Substitutions in a minibinder against CRE-CLEC-178

A phenylalanine on a strand of CRE-CLEC-178, a protein from Rhabditida nematodes, offers its ring to several side chains of a 76-residue minibinder. All effects on binding described here, like the structures themselves, come from computational prediction and not from laboratory measurement.

Target sequence: MWIPAENVCRSMGGHLASIKDESENLFVHKLRKKSNVWIGLNKLNDTFQVYKWSDGTEADYLNWDSSQPNEPEVDCAYMAFHQEQRGTWFDYGCREMLPQFFVCELPMP

Starting binder: MAKKKGLFIKPVGEDFYKIATYVDGKGKRSYIIIPKKYAPEFLEILLKDREGLSKEEIKYLKKNLKKIKKELEEEQ

Modelled complex:
Amino acid sequence: MWIPAENVCRSMGGHLASIKDESENLFVHKLRKKSNVWIGLNKLNDTFQVYKWSDGTEADYLNWDSSQPNEPEVDCAYMAFHQEQRGTWFDYGCREMLPQFFVCELPMP
Amino acid sequence: MAKKKGLFIKPVGEDFYKIATYVDGKGKRSYIIIPKKYAPEFLEILLKDREGLSKEEIKYLKKNLKKIKKELEEEQ
């Protein structure tokens, strides 16, 4: 679930990964290997349904998979594994039990 | 200040591991976080894909896989 995952990252002093450009997307994609992972992109509790990163920053760079986002009732996102290896994102329910894995980003000390 | 490129597995609280399998030089630290009960699943993914892993890292993964599986069996 997304909220517990974000809370784990916060307990480490960070957040779920924010992806600000293609270079960062590639880095997260390589790190997660062939797993699906939660990322910090969400519109949870947002009256205007605007996606942002869990660290509070705006989501100017987007790498949605084709036809995504496509579920207006869901508010979170994950980076999917698929054969093309593009590291694209899908919208998903924040309370879904899968994916089980997630990427945290911490600031440098 | 040298960033270690390589594999390590460390606990995060009682229920998770953090795993670093690749670190770029961008000044951020990123970790994949794995629930302990699903850690064998992720370690198997790494062992199947072995791309970019040294022989030492493969041995480390295999050792930790056995250790974690044993710990999970003892918690049942």
């Amino acid at each position: 679930m997304w909220i517990p995952a974000e809370n784990v990252c916060r307990s480490m002093g960070g957040h779920l990964a924010s992806i600000k450009d293609e270079s960062e997307n590639l880095f997260v994609h390589k790190l997660r290997k062939k797993s699906n992972v939660w990322i910090g992109l969400n519109k949870l509790n947002d009256t205007f349904q605007v996606y942002k990163w869990s660290d509070g920053t705006e989501a100017d760079y987007l790498n949605w998979d084709s036809s995504q986002p496509n579920e207006p009732e869901v508010d979170c996102a994950y980076m999917a594994f698929h054969q093309e290896q593009r590291g694209t994102w899908f919208d998903y329910g924040c309370r879904e039990m899968l994916p089980q894995f997630f990427v945290c980003e911490l600031p440098m000390p | 200040m040298a960033k270690k490129k390589g594999l390590f597995i460390k606990p995060v609280g009682e229920d998770f591991y953090k795993i670093a399998t690749y670190v770029d030089g961008k000044g951020k630290r990123s970790y994949i976080i794995i629930p302990k009960k699903y850690a064998p699943e992720f370690l198997e993914i790494l062992l199947k894909d072995r791309e970019g892993l040294s022989k030492e890292e493969i041995k480390y993964l295999k050792k930790n896989l056995k250790k974690i599986k044993k710990e999970l069996e003892e918690e049942q």

That ring belongs to target Phe101. The binder's third strand and the loop before it form backbone hydrogen bonds with target Phe102, Cys104 and Leu106, while its first helix lies over Phe101 and a loop carrying target Lys33 and Lys34. Each mutant is made from the running best, initially the starting binder, and compared with it.

1. Ile32Asp changes a third-strand residue that rests against target Arg32. With this substitution, predicted affinity falls sharply. No reliable bound arrangement emerges. The likely cause is that aspartate, a poor strand former, puts a charge where a nonpolar side chain fitted. Ile32 stays.

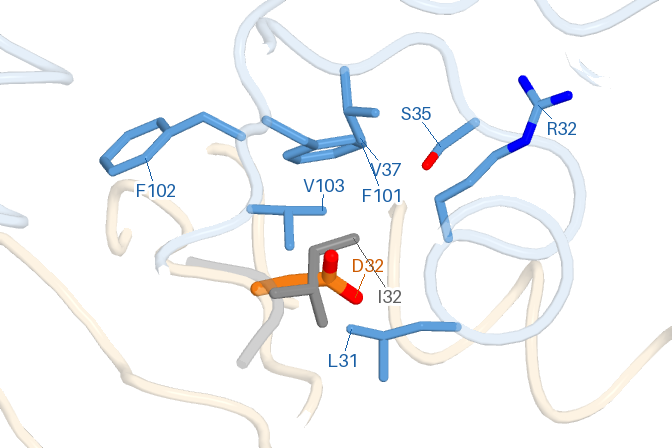
Ile32Asp overlaid on the earlier pose, with the old side chain gray, the new one orange and target residues, including Leu31, Arg32 and Phe101, blue. Here and below, any dashes link polar atoms that lie close in one sampled model; a bond that most other predictions lack is treated as absent in the text.

2. Glu41Lys reverses a charge in the first helix, where the glutamate only grazes target Phe101. The affinity forecast is flat. Lysine finds no lasting partner, which suggests that charge matters little at this peripheral position. The substitution is not kept.

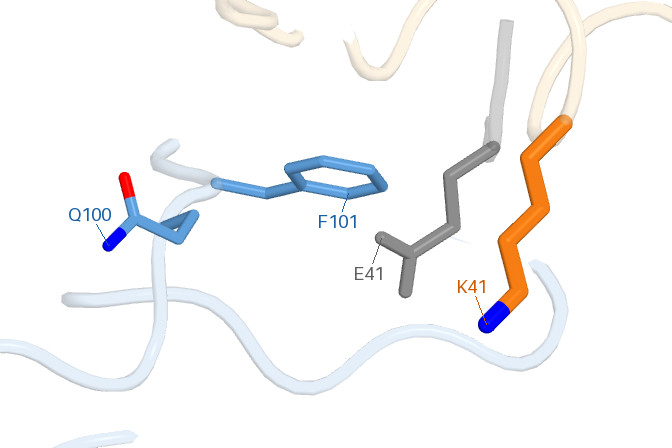
Glu41Lys beside target Gln100 and Phe101.

3. Phe42Ile replaces a first-helix ring lying against target Ser35 and Phe101. Computed affinity turns out lower. The mutant cannot be placed with confidence, but a shorter, branched side chain plausibly fails to fill the ring's space. Phe42 stays.

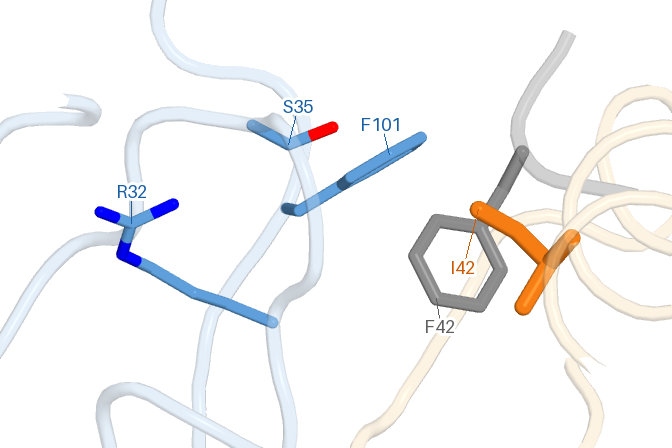
Phe42Ile with target Arg32, Ser35 and Phe101.

4. Lys3Arg and Glu51Lys alter two loop residues, the first without a steady target contact and the second just brushing target Lys33. With both in place, predicted affinity stays about level. Neither new side chain holds onto the target, which probably explains the indifference, and neither is carried forward.

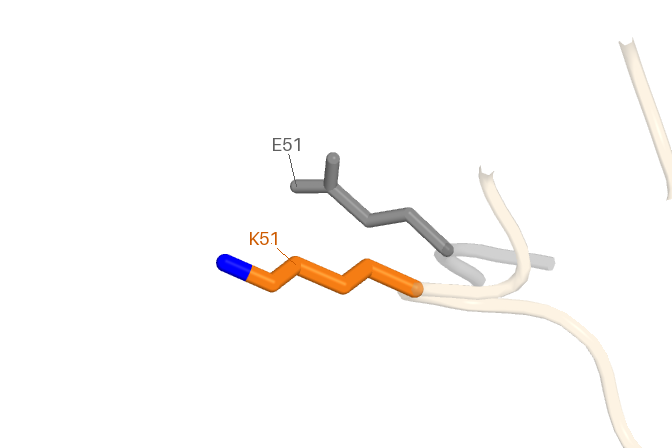
Glu51Lys, with no target residue near enough to draw.

5. Phe16Pro removes a second-strand ring that contacts target Val8 and Phe102. The prediction flags a large loss of affinity. No dependable pose remains. Proline lacks both the aromatic surface and a backbone amide hydrogen, so the packing and the strand may suffer together. Phe16 stays.

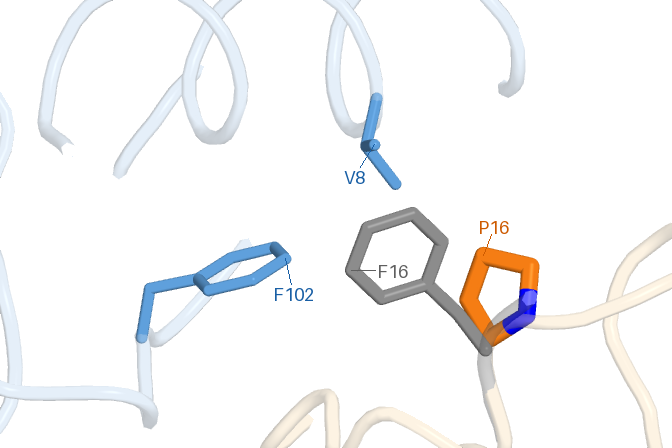
Phe16Pro with target Val8 and Phe102.

6. Ser30Glu and Ile33Val both lie in the third strand. Ser30 touches target Phe27, while Ile33 meets target Met12, Phe102 and Cys104. Modelled affinity turns out higher. Val33 keeps those contacts and the backbone bond to Phe102, and Glu30 reaches target Phe27 and Glu105 despite the like charges of target Glu24 and Glu105. Added packing may outweigh repulsion, though neither substitution can be credited alone. This mutant becomes the running best.

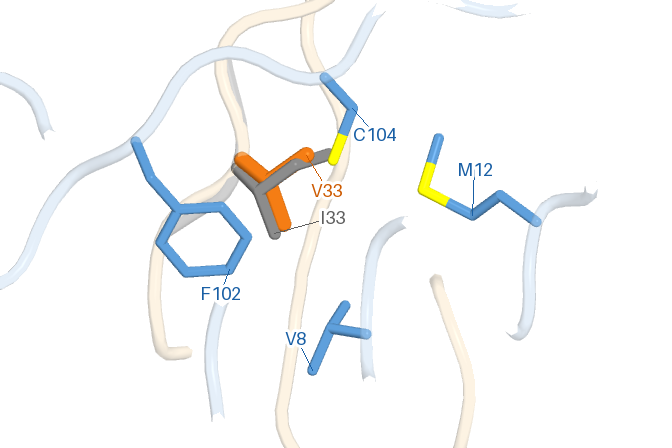
Ile33Val among target Val8, Met12, Phe102 and Cys104.

7. Pro35Ala and Tyr38His change a loop residue and a first-helix residue that both cover target Gln100 and Phe101. After this pair, affinity is expected to decrease. Ala35 makes no steady contact and His38 reaches only Gln100, so uncovering Phe101 is a likely cost. Both are dropped.

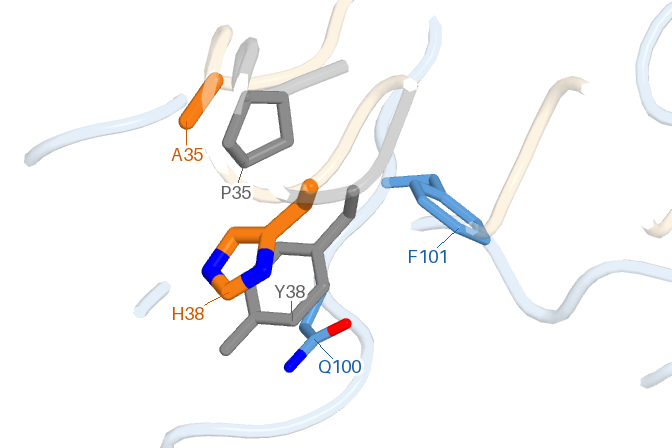
Pro35Ala and Tyr38His with target Gln100 and Phe101.

8. Lys28Arg alters a loop residue that leans on target Glu24 and forms a salt bridge with it. The affinity forecast points down. Arginine pairs with target Glu105 instead, and the binder's helix loses contacts with target Lys34 and Ser35. Although the charge is conserved, switching partners may shift the whole binder. Lys28 stays.

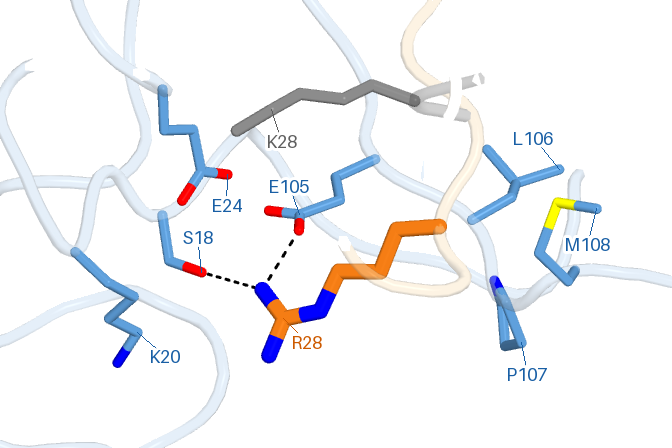
Lys28Arg near target Glu24 and Glu105, with the old binder overlaid on the new pose.

9. Phe16Met and Tyr38Ser remove two rings, one on target Val8 and Phe102, the other on target Gln100 and Phe101. Predicted affinity comes out lower. Met16 scarcely reaches Phe102, while Ser38 hydrogen-bonds to Gln100 and still touches Phe101. The new bond apparently cannot repay the lost aromatic surface, though each substitution's share is unknown. Neither is kept.

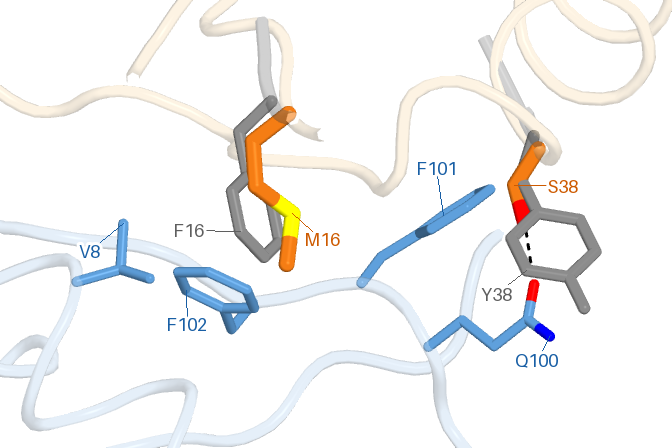
Phe16Met and Tyr38Ser with target Val8, Gln100, Phe101 and Phe102.

10. Phe16Ile puts a branched aliphatic side chain in place of the ring on target Val8 and Phe102. With this change, affinity is predicted to drop steeply. The mutant has no trustworthy pose. Since isoleucine is nonpolar and suits strands, the ring's reach and flat shape are probably what is missed. Phe16 stays.

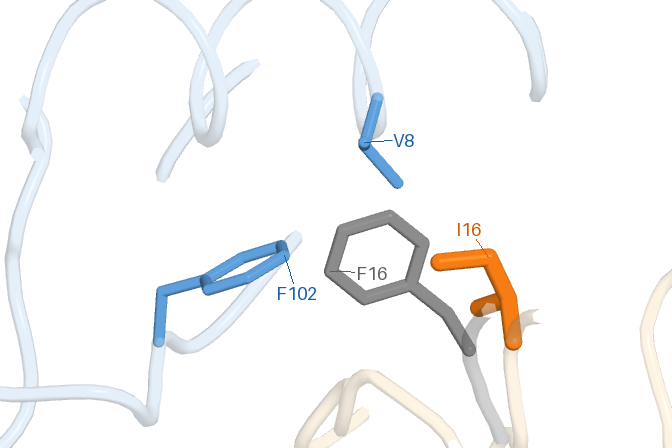
Phe16Ile with target Val8 and Phe102.

11. Lys18Val shortens a second-strand residue that lies against target Met12. The computed verdict is weaker binding. Valine still touches Met12, but binder Lys28 and Arg29 lose some contacts while their loop neighbours gain others. These changes offer no clear explanation. Lys18 stays.

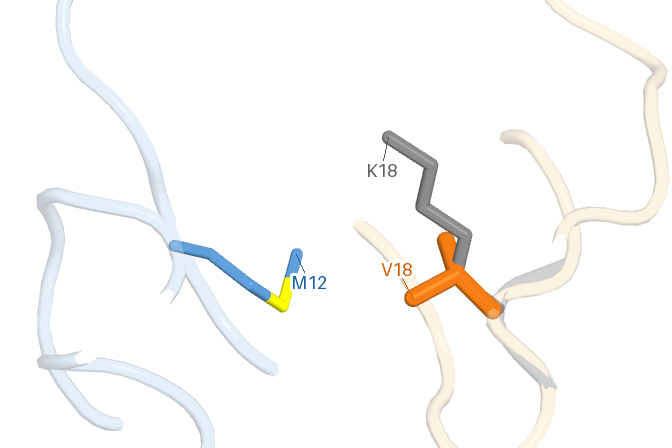
Lys18Val beside target Met12.

12. Glu30Gln neutralises a side chain that touches target Phe27 and Glu105 and lies near target Glu24. Modelled affinity turns out essentially unchanged. Glutamine keeps the packing and hydrogen-bonds to Glu105, suggesting that charge is not decisive here. The running best retains Glu30.

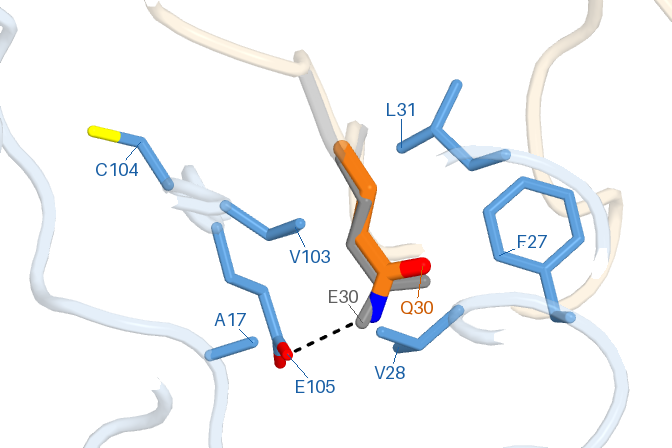
Glu30Gln with target Phe27, Val28 and Glu105.

13. Ile34Val trims a methyl group from a third-strand residue resting on target Phe101. With this trim, affinity is expected to increase. Valine keeps that contact, binder Glu30 gains target Val103, and binder Asp49 engages target Lys33, although binder Ile32 loses some packing. The smaller side chain may let the binder settle more comfortably. Val34 joins the running best.

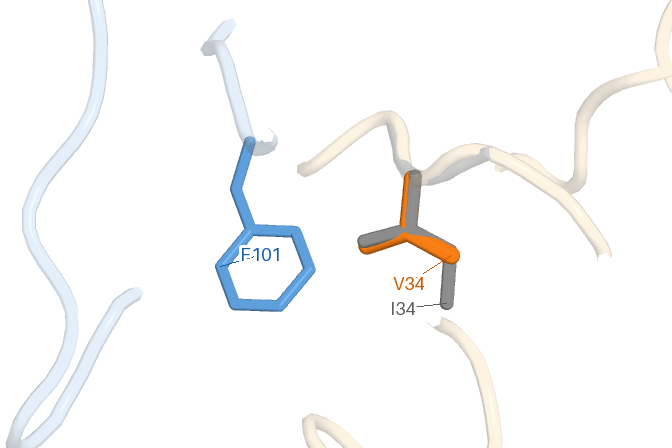
Ile34Val against target Phe101.

14. Gly27Glu adds a side chain at a loop position that only skims target Met108. The prediction flags a large gain in affinity. Glu27 lies against target Leu106, and binder Arg29 gains hydrogen bonds to target Ser18 and a salt bridge to target Glu24. Replacing flexible glycine may organise the loop and aim the arginine, making part of the benefit indirect. This mutant becomes the running best.

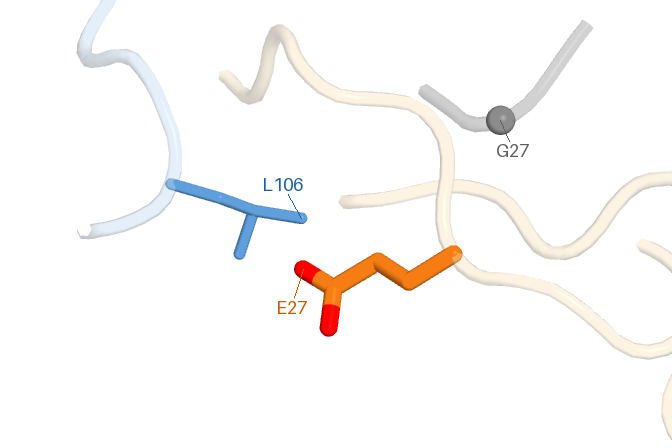
Gly27Glu beside target Leu106, with the old binder overlaid on the new pose.

15. Glu27Arg and Glu30Ser replace one glutamate touching target Leu106 and another touching target Glu24, Phe27 and Val28. Computed affinity turns out far lower. Arg27 forms salt bridges with target Glu24 and Glu105, but Ser30 keeps only Phe27, and binder Arg29 loses target Ser18. The arginines may compete for one acidic patch, and serine's reduced packing may also contribute. Both substitutions are dropped.

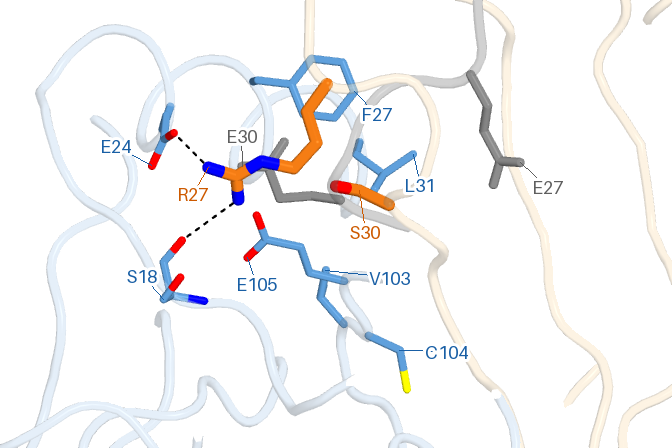
Glu27Arg and Glu30Ser with target Ser18, Glu24, Phe27 and Glu105.

16. Phe16Leu and Asp49Asn change the ring on target Val8 and Phe102 and a loop residue that contacts target Lys33. Following this pair, affinity is predicted to fall greatly. No convincing pose is found. The loss fits the earlier replacements of Phe16, but a cost from Asn49 cannot be excluded. Neither is kept.

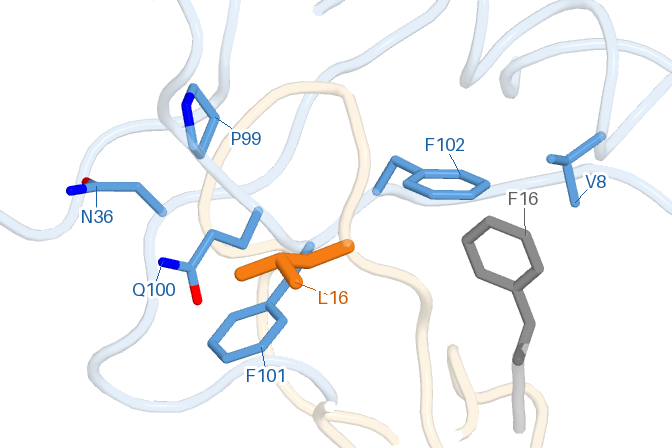
Phe16Leu overlaid on the earlier pose, near target Val8, Phe101 and Phe102.

17. Phe16Tyr and Arg29Leu add a hydroxyl to the same ring and replace the arginine bonded to target Ser18, Glu24 and Glu105. The affinity forecast is sharply down. Tyr16 still meets target Val8 and Phe102. Leu29 keeps the backbone bond to target Leu106 and touches target Met108, but cannot make the polar side-chain contacts. Their loss is a plausible cause, though the hydroxyl is not tested alone. Both are dropped.

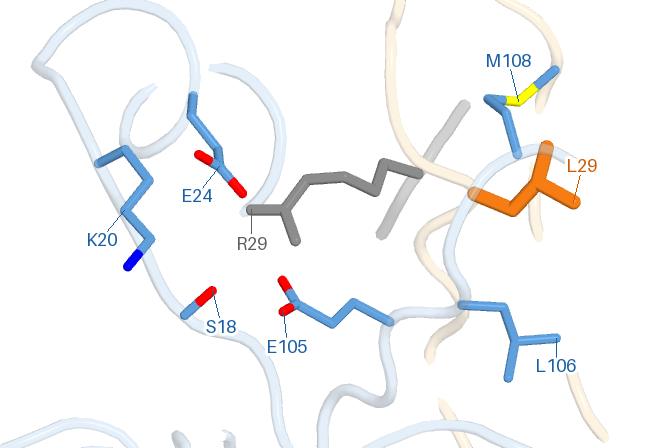
Arg29Leu with target Ser18, Glu24, Glu105, Leu106 and Met108.

The best design overall is mutant 14, which carries Gly27Glu, Ser30Glu, Ile33Val and Ile34Val. It is predicted to bind far better than the starting binder, with a confidently modelled interface.

Final binder: MAKKKGLFIKPVGEDFYKIATYVDGKEKREYIVVPKKYAPEFLEILLKDREGLSKEEIKYLKKNLKKIKKELEEEQ

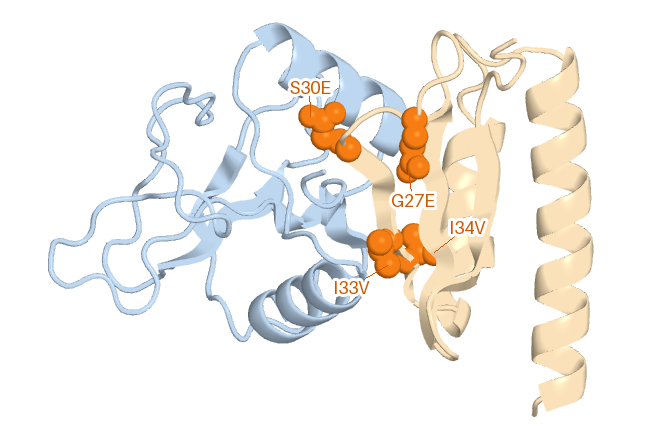
The final complex, with the target pale blue, the binder pale orange and side chains that differ from the start as orange spheres.

The predictions favor a binder whose backbone pairs with target Phe102, Cys104 and Leu106 through positions 33, 31 and 29. Along this stretch they favor nonpolar Ile32 and compact Val34, with valine also accommodated at 33. Binder Phe16 suits target Val8 and Phe102, while binder Pro35, Tyr38 and Phe42 cover target Phe101. Near the target's acidic Glu24 and Glu105, the preferred binder loop has Glu27, Lys28 and Arg29, followed by glutamate or glutamine at 30.

The predictions argue against aspartate at binder position 32, non-aromatic replacements at 16 or 42, valine at 18 and arginine at 28. Charge reversals at peripheral positions 41 and 51 make little computed difference, and new salt bridges do not appear worth having when they displace established contacts.